# Reading a nanobody interface on a cupin domain, one mutation at a time

The target is an (S)-ureidoglycine aminohydrolase cupin domain-containing protein from Actinomycetes, and the sequence used may be just one domain of it. The binding site spans several strands and their neighboring loops, offering a mix of aromatic, aliphatic, polar and charged side chains.

Target sequence: MAPLTGTAVSGTISLAEIPWPAPVAVPNAVEGTPMSRIVYLVDDTSRQAGIWSCSTGAFESNHCGYVECVHIVDGAAELRGEDGTVWKVGPGTLLVIPDGWVGTWHVTKPITKSFAIFRAAPEAGPATSC

Starting nanobody (VHH): EVQLVESGGGLVQPGGSLRLSCAASDYLFSYYSMGWYRQAPGKGREFVAAINSRGSTYYADSVKGRFTISRDNSKNTVYLQMNSLRAEDTAVYYCAAAWGPESSWRYWGQGTQVTVSS

In silico complex, binder last:
């Protein structure tokens, strides 16, 4: 049985030609049945980058040990942090989701994002609990 | 590279219990989301349960109340306690790991067979 994996893609690829896999139900859904797809352009133990899409619904999100840079290509969502902060995102939105962010994505229109994720190795520095 | 090794599968009677274990080879285990998927013959891979790095748990509706996922970060191990087993739980069970909340499971074990006799 082959595991679910993204494949690194070099060169250029247009949005209409993204080789989307079959959608997968988001297991941490709290509203509706959001279905997601992901294609990796970079995928190793310290970095990920690629494109992701998700249907409407809401799901919990927990950023532990990484920072995510996001550009919203299409669609709409609200990112609602546990601290009460709300980010409304739509086409053209750029955002950085910091390490330690905890909250919920509320997808109100089927959404597509490009992303880059930067992971730091665990260290003997300040304790960063998730 | 992360290696995941499942154990604890076997043959059990309906109504019985099994506990699956999945040992991970990576010191980064505490940052990973861990999950269990299953695949019955002729069917697609189906979500069973997940536990994130903060310990929050998520379950497919078909297993809620019967299955419990847990983790022990000191042993780099995730568990699936399966109670009140039914014939429809028969499948190969796979451990999966991801870092990040996008359900992008990068690492998979080879699976362990669970058979609930009818």
């Amino acid at each position: 049985m082959a595991p679910l994996t993204g494949t690194a893609v070099s060169g250029t690829i247009s949005l209409a030609e993204i080789p989307w896999p079959a959608p997968v139900a988001v297991p941490n859904a709290v509203e509706g049945t959001p279905m997601s797809r992901i294609v990796y352009l970079v995928d190793d133990t310290s970095r990920q980058a690629g494109i992701w899409s998700c249907s409407t619904g809401a799901f919990e999100s927990n950023h532990c040990g990484y920072v995510e840079c996001v550009h919203i290509v299409d669609g709409a969502a609200e990112l609602r942090g546990e601290d009460g902060t709300v980010w409304k995102v739509g086409p053209g939105t750029l955002l950085v989701i910091p390490d330690g962010w905890v909250g919920t994505w509320h997808v109100t229109k089927p959404i597509t994002k490009s992303f880059a994720i930067f992971r730091a190795a665990p260290e003997a520095g300040p304790a960063t609990s998730c | 590279e992360v290696q995941l090794v499942e154990s604890g599968g076997g043959l059990v009677q309906p109504g019985g219990s099994l506990r699956l274990s999945c040992a991970a080879s990576d010191y980064l285990f505490s940052y990973y989301s861990m999950g269990w998927y299953r695949q019955a013959p002729g069917k697609g891979r189906e979500f069973v349960a997940a536990i994130n790095s903060r310990g929050s748990t998520y379950y497919a509706d078909s297993v809620k109340g019967r299955f419990t996922i847990s983790r022990d970060n000191s042993k780099n191990t995730v568990y699936l306690q399966m109670n009140s087993l039914r014939a429809e739980d028969t499948a190969v069970y796979y451990c999966a790991a991801a870092w990040g909340p996008e359900s992008s499971w990068r690492y998979w074990g080879q699976g362990t067979q669970v058979t609930v006799s009818s």

Residues are numbered sequentially along each chain, not by an antibody scheme. All structures and outcomes here come from computational prediction of the interface, and none is measured. Each round mutates one binder residue in the current lead, the best design so far, and is judged against that lead.

## Round 1: Y31N

Can a small polar asparagine stand in for the binder's tyrosine 31, in CDR1?

Result: The mutation is predicted to be deleterious. Y31 lies against the target's C64, G65 and C130, whereas the asparagine variant yields no reliable model of the complex. A broad ring probably covers this loop surface better than a short amide can. The starting design remains the lead.

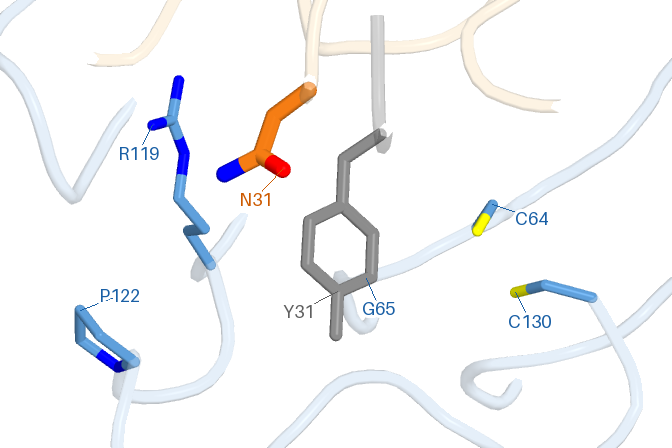
Y31N near target C64, G65 and C130, with the old side chain gray, the new one orange and the target's residues blue. Here and below, any dashes link polar atoms that lie close in one sampled model; a bond that most other predictions lack is treated as absent in the text.

## Round 2: R106S

What happens when the long, positive arginine at binder position 106, in CDR3, becomes serine?

Result: The predicted effect is negative, and the mutation is dropped. R106 touches the target's acidic D43 and D44 and forms a salt bridge with D43. Serine has neither the charge nor the reach for that pairing, which may be why this variant cannot be placed with confidence.

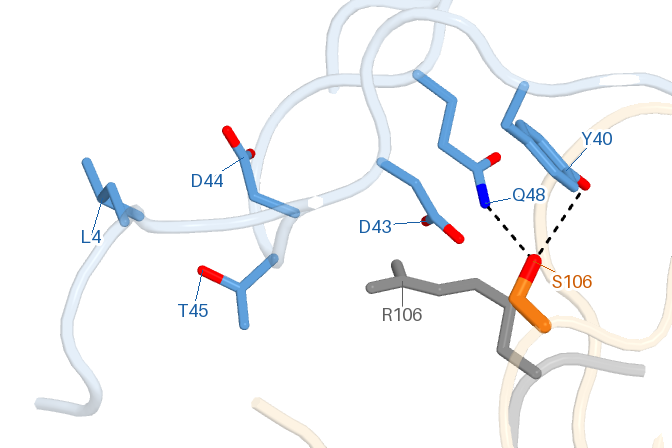
R106S, shown with target Y40, D43 and D44.

## Round 3: P101R

How does the binder's CDR3 respond to a flexible arginine in place of a rigid proline?

Result: This change is computed to be unfavorable, so proline stays. P101 only grazes the target's Y66, yet the arginine variant has no dependable pose. So light a contact does not explain the loss. Proline may be shaping the loop, or arginine may be too large here.

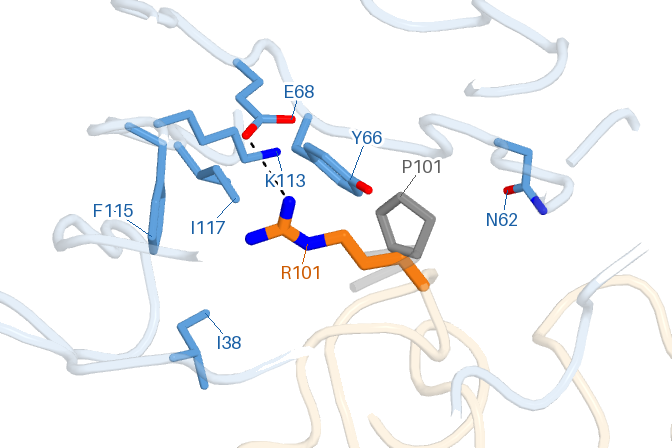
P101R among target I38, Y66, K113, F115 and I117.

## Round 4: S53T

Does one extra methyl group matter at binder position 53, in CDR2?

Result: S53T is predicted to be beneficial and becomes the current lead. Serine hydrogen-bonds to the target's N62 and rests against C64. Threonine keeps both interactions and also reaches C130, suggesting that the methyl adds packing while the hydroxyl continues its job.

The surroundings adjust too. Binder S30 and R106 pick up target P126 and Y40, respectively. Meanwhile, binder Y31 loses touch with target C130, R54 gives up its hydrogen bond to that residue's backbone, and R106 leaves target D44.

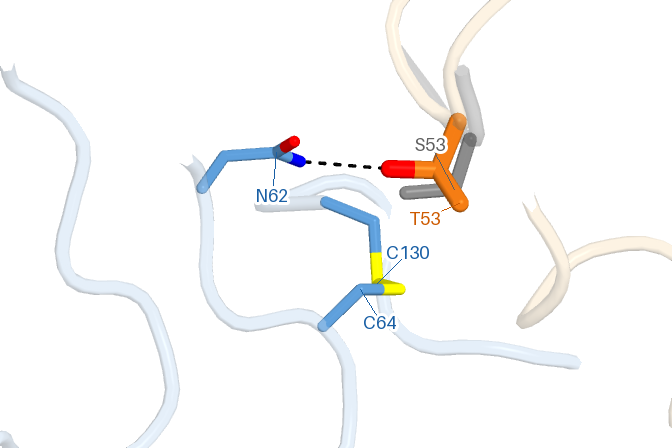
S53T beside target N62, C64 and C130.

## Round 5: E102D

What follows if the glutamate in the binder's CDR3 keeps its charge but loses one carbon?

Result: The predicted effect is strongly negative, and the lead is unchanged. E102 contacts the target's V26, N28 and F59, hydrogen-bonds to N28, and uses its backbone to bond with W52. Aspartate gives no trustworthy complex, so reach appears to matter even when charge is preserved.

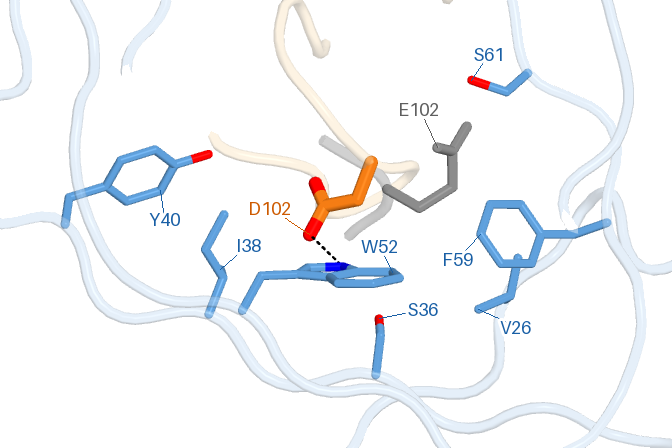
E102D with target V26, W52, F59 and S61.

## Round 6: Y32W

Is a larger aromatic ring welcome at binder position 32, in CDR1?

Result: Tryptophan is computed to be highly unfavorable and is not kept. In the current lead, Y32 merely brushes the target's R119, and the mutant has no convincing pose. The contacts leave this unexplained, though the larger ring might disturb the binder's own loops.

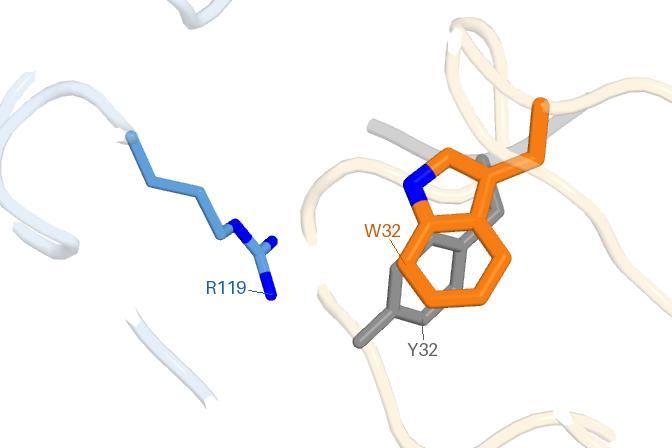
Y32W next to target R119.

## Round 7: R106V

How does a compact, hydrophobic valine fare at position 106 of the binder's CDR3?

Result: R106V is predicted to be strongly deleterious, so arginine stays. R106 now lies against the target's Y40 and D43, still forming its salt bridge with D43. Valine, like serine, produces no reliable pose. Both are short and uncharged, which suggests a need for length, positive charge or both.

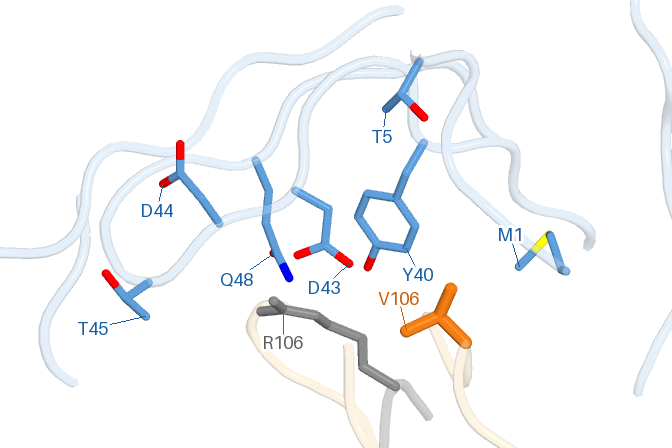
R106V near target Y40, D43 and D44.

## Round 8: L28K

What if the leucine in the binder's CDR1 is exchanged for a positively charged lysine?

Result: The computed effect is unfavorable, and leucine is retained. L28 nestles against the target's R119 and P122, while lysine keeps only a faint contact with P122. A positive charge is plausibly a poor neighbor for R119. Other contacts also disappear: binder S30 with target P126, binder P101 with target F115, and the hydrogen bond from binder S103 to target S36.

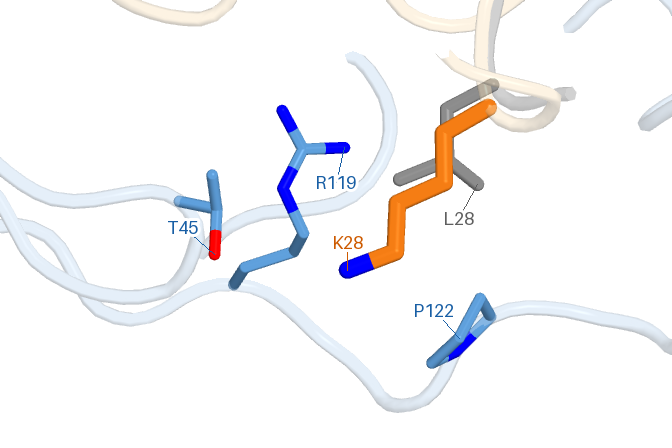
L28K with target T45, R119 and P122.

## Round 9: S103G

What comes of removing the side chain altogether at binder position 103, in CDR3?

Result: S103G is predicted to be strongly beneficial, and it joins S53T in the current lead. Serine hydrogen-bonds to the target's S36, whereas glycine only skims V24 and S36. However, the backbone of neighboring binder E102 now bonds to S36, and binder R54 gains contact with target N62.

Glycine's small size and flexibility probably let the loop settle into a better fit. A side-chain hydrogen bond can be worth giving up when the backbone takes over its partner.

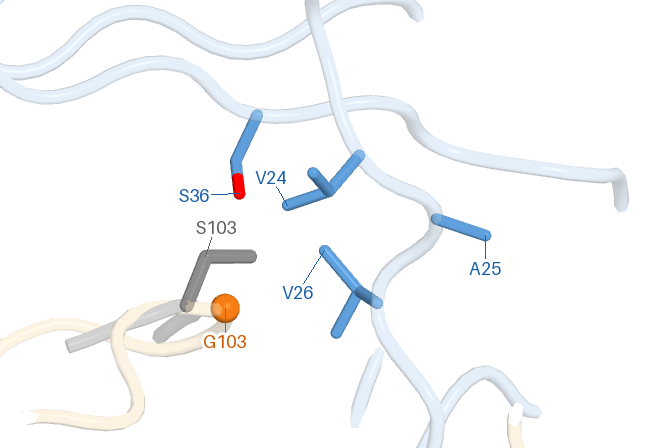
S103G alongside target V24, V26 and S36.

## Round 10: E102D

With glycine now next door in the binder's CDR3, how does aspartate do at position 102?

Result: It is again computed to be highly unfavorable and is discarded. In this lead, E102 touches the target's F59 and S61, hydrogen-bonds to S61, and bonds through its backbone to S36 and W52. Aspartate contacts W52 and F59 and hydrogen-bonds to W52, but the links to S36 and S61 are gone.

Binder W99 also loses target S46 and R47, and binder P101 loses target K113. The shorter side chain seems to compromise how the wider loop sits.

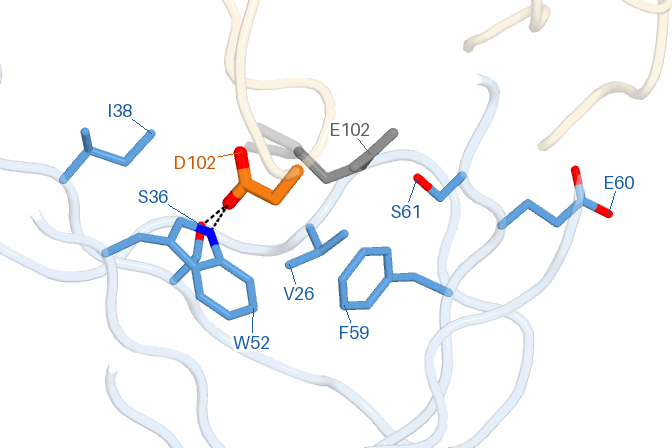
E102D amid target S36, W52, F59 and S61.

## Round 11: Y31F

Does the binder's tyrosine 31, in CDR1, need its hydroxyl?

Result: The predicted effect of removing it is negative, so tyrosine stays. Y31 meets the target's C64, G65 and A127. Phenylalanine keeps C64 and G65 and trades A127 for P122 and C130. These contacts offer no clear reason for the decline, but with the asparagine result they suggest that the whole tyrosine side chain is preferred.

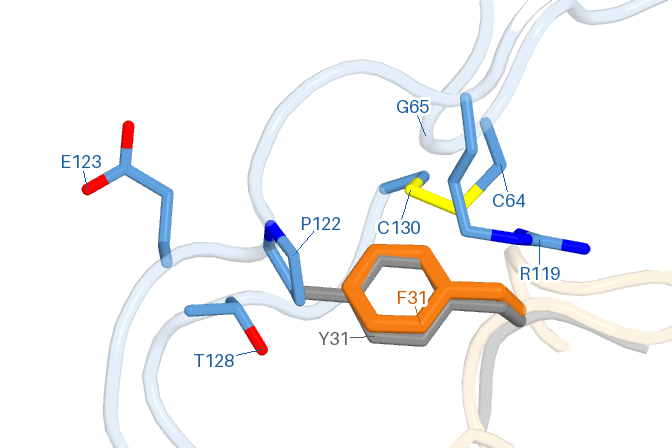
Y31F near target C64, G65, P122 and C130.

## Round 12: W99L

Can leucine, hydrophobic but smaller, replace the tryptophan at position 99 of the binder's CDR3?

Result: W99L is predicted to be severely deleterious and is set aside. W99 spreads across the target's T45, S46, R47, Q48, Y66, I117 and R119, and its backbone hydrogen-bonds to Q48. The leucine variant finds no credible pose. Hydrophobicity alone apparently cannot replace the broad, flat indole.

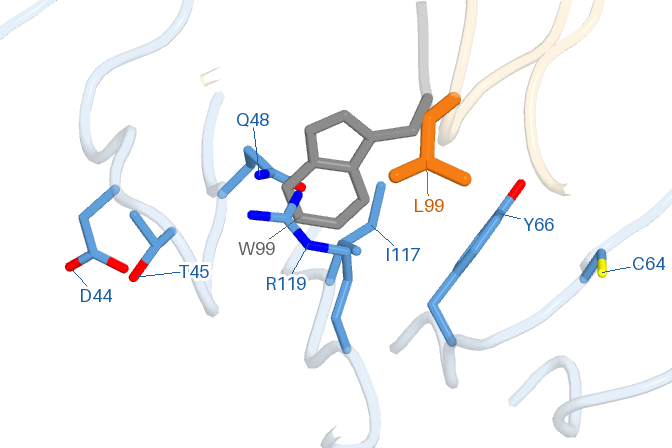
W99L with target T45, Q48, Y66, I117 and R119.

## Round 13: W99H

What about histidine, a smaller and more polar aromatic, at the same binder position?

Result: This too is computed to be strongly unfavorable, leaving the lead as it is. Histidine touches and hydrogen-bonds to the target's R119, but the rest of tryptophan's contacts vanish and the binder shifts on the target. Together, the leucine and histidine results point to the indole's size and shape as an anchor.

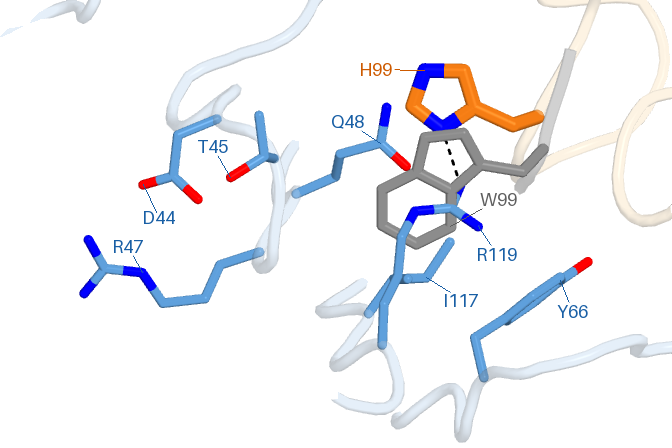
W99H with target R47, Q48, Y66, I117 and R119.

## Round 14: G103H

What does a histidine ring do in place of glycine 103 in the binder's CDR3?

Result: The predicted effect is sharply negative, and glycine is kept. Where glycine lightly meets the target's V24 and S36, histidine leans on P27. Binder P101 gains target Y66 but loses I38 and W52, and binder W99 loses target T45. Glycine outperforms both serine and histidine, consistent with a loop that fits best without a side chain here.

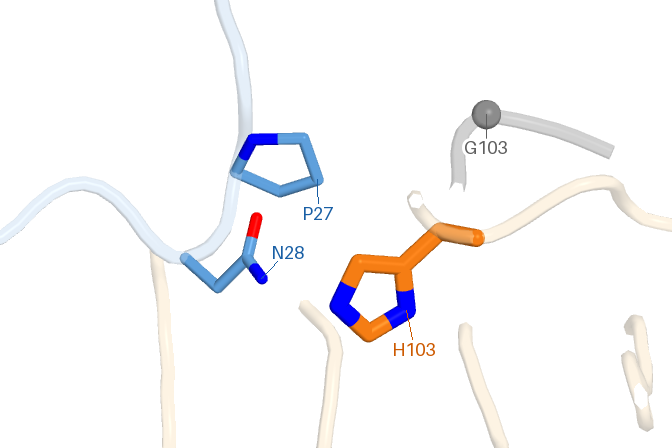
G103H near target P27 and N28, with the old binder overlaid on the new pose.

## Round 15: G100S

How is a small serine received at position 100, another glycine in the binder's CDR3?

Result: G100S is predicted to be highly deleterious and is not carried forward. The G100 backbone hydrogen-bonds to the target's Y66. Serine replaces that bond with glancing contacts to Y40, Q48, Y66 and I117. Binder W99 loses its backbone bond to target Q48, and binder P101 loses target I38 and W52. Even a small side chain seems to unseat this stretch.

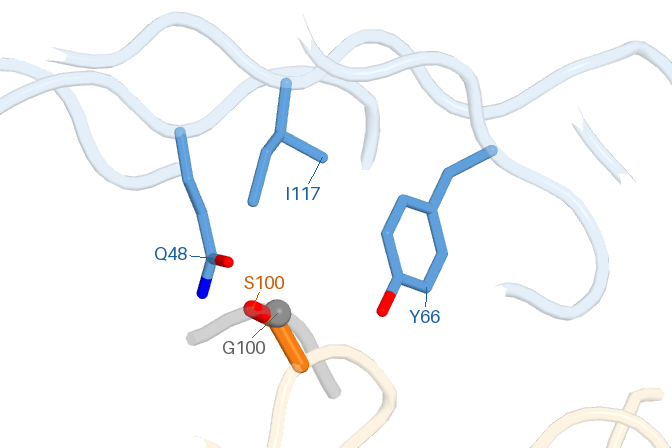
G100S beside target Q48, Y66 and I117.

## Round 16: T53M

How does a longer, nonpolar methionine compare with threonine in the binder's CDR2?

Result: Methionine is computed to be much less favorable, so threonine stays. It still touches the target's N62 and C64, but loses threonine's hydrogen bond to N62 and its contact with C130. Comparing serine, threonine and methionine suggests that this spot rewards a hydroxyl with just a little added bulk.

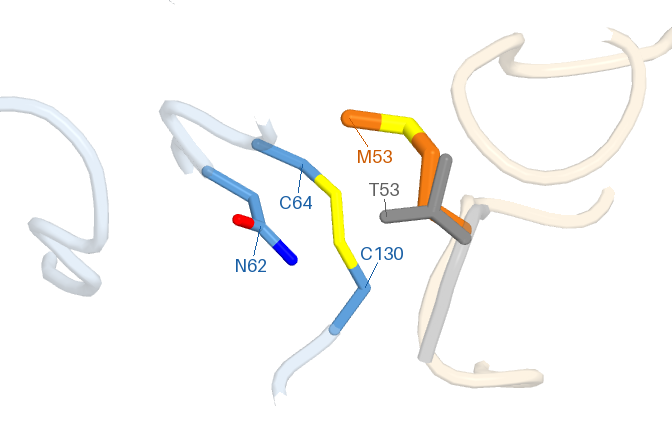
T53M with target N62, C64 and C130.

## Round 17: Y58M

Can a flexible methionine take over from tyrosine 58 in the binder's CDR2?

Result: The predicted effect is strongly negative, and the mutation is dropped. Y58 rests on the target's P27, N28 and E60 and hydrogen-bonds to E60. Methionine keeps P27 and N28 and adds A29, but loses E60, probably for lack of a hydroxyl to pair with the acid. Binder R54, S104 and R106 also lose packing against target N62, I38 and D43, respectively.

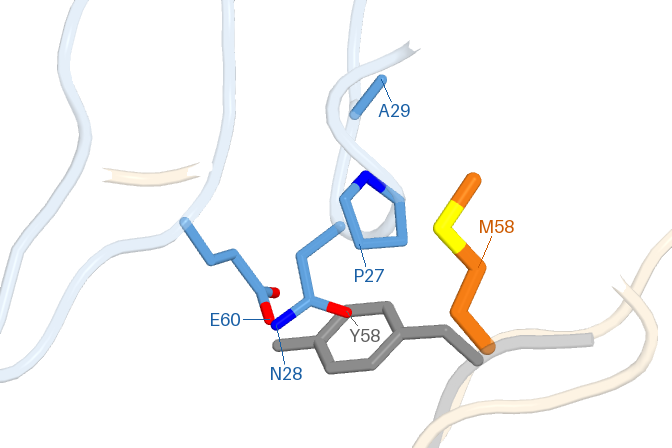
Y58M near target P27, N28, A29 and E60.

## The best design

The best design carries S53T and S103G. It is predicted to be far more favorable than the starting nanobody, and its interface is modelled with confidence.

Final sequence: EVQLVESGGGLVQPGGSLRLSCAASDYLFSYYSMGWYRQAPGKGREFVAAINTRGSTYYADSVKGRFTISRDNSKNTVYLQMNSLRAEDTAVYYCAAAWGPEGSWRYWGQGTQVTVSS

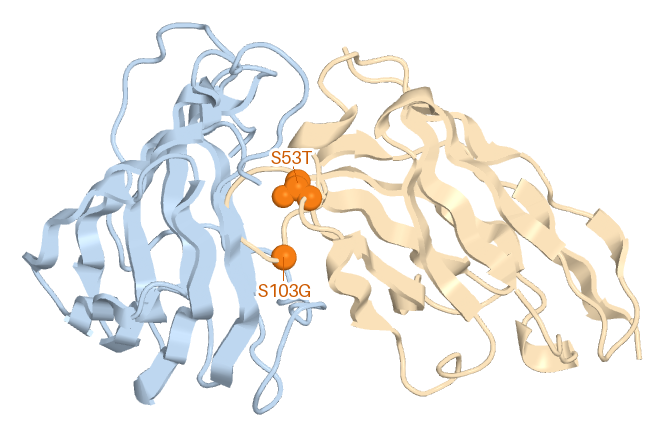
The whole final complex, with the target pale blue, the binder pale orange and side chains that differ from the start as orange spheres.

## What this target wants from a binder

The predictions favor a closely fitted CDR3. Binder W99 supplies a large aromatic surface against the target's T45 to Q48 stretch, Y66, I117 and R119. Glycines at binder positions 100 and 103 flank P101, which ends up against target I38, W52 and F115, and E102, whose length suits the reach to target S61. A long, positive side chain at binder position 106 pairs with target D43.

In CDR2, they favor threonine at 53 for target N62 and the nearby cysteines, and tyrosine at 58 for target E60. Binder R54 forms a salt bridge with target E82, although no mutation tests its importance. In CDR1, they favor nonpolar leucine at 28 and tyrosines at 31 and 32.

The models argue against shrinking binder W99, E102 or R106, adding side chains at 100 or 103, or placing positive charge at 28 or 101. They also disfavor a bulkier ring at 32 and the loss of hydroxyls at 31, 53 or 58.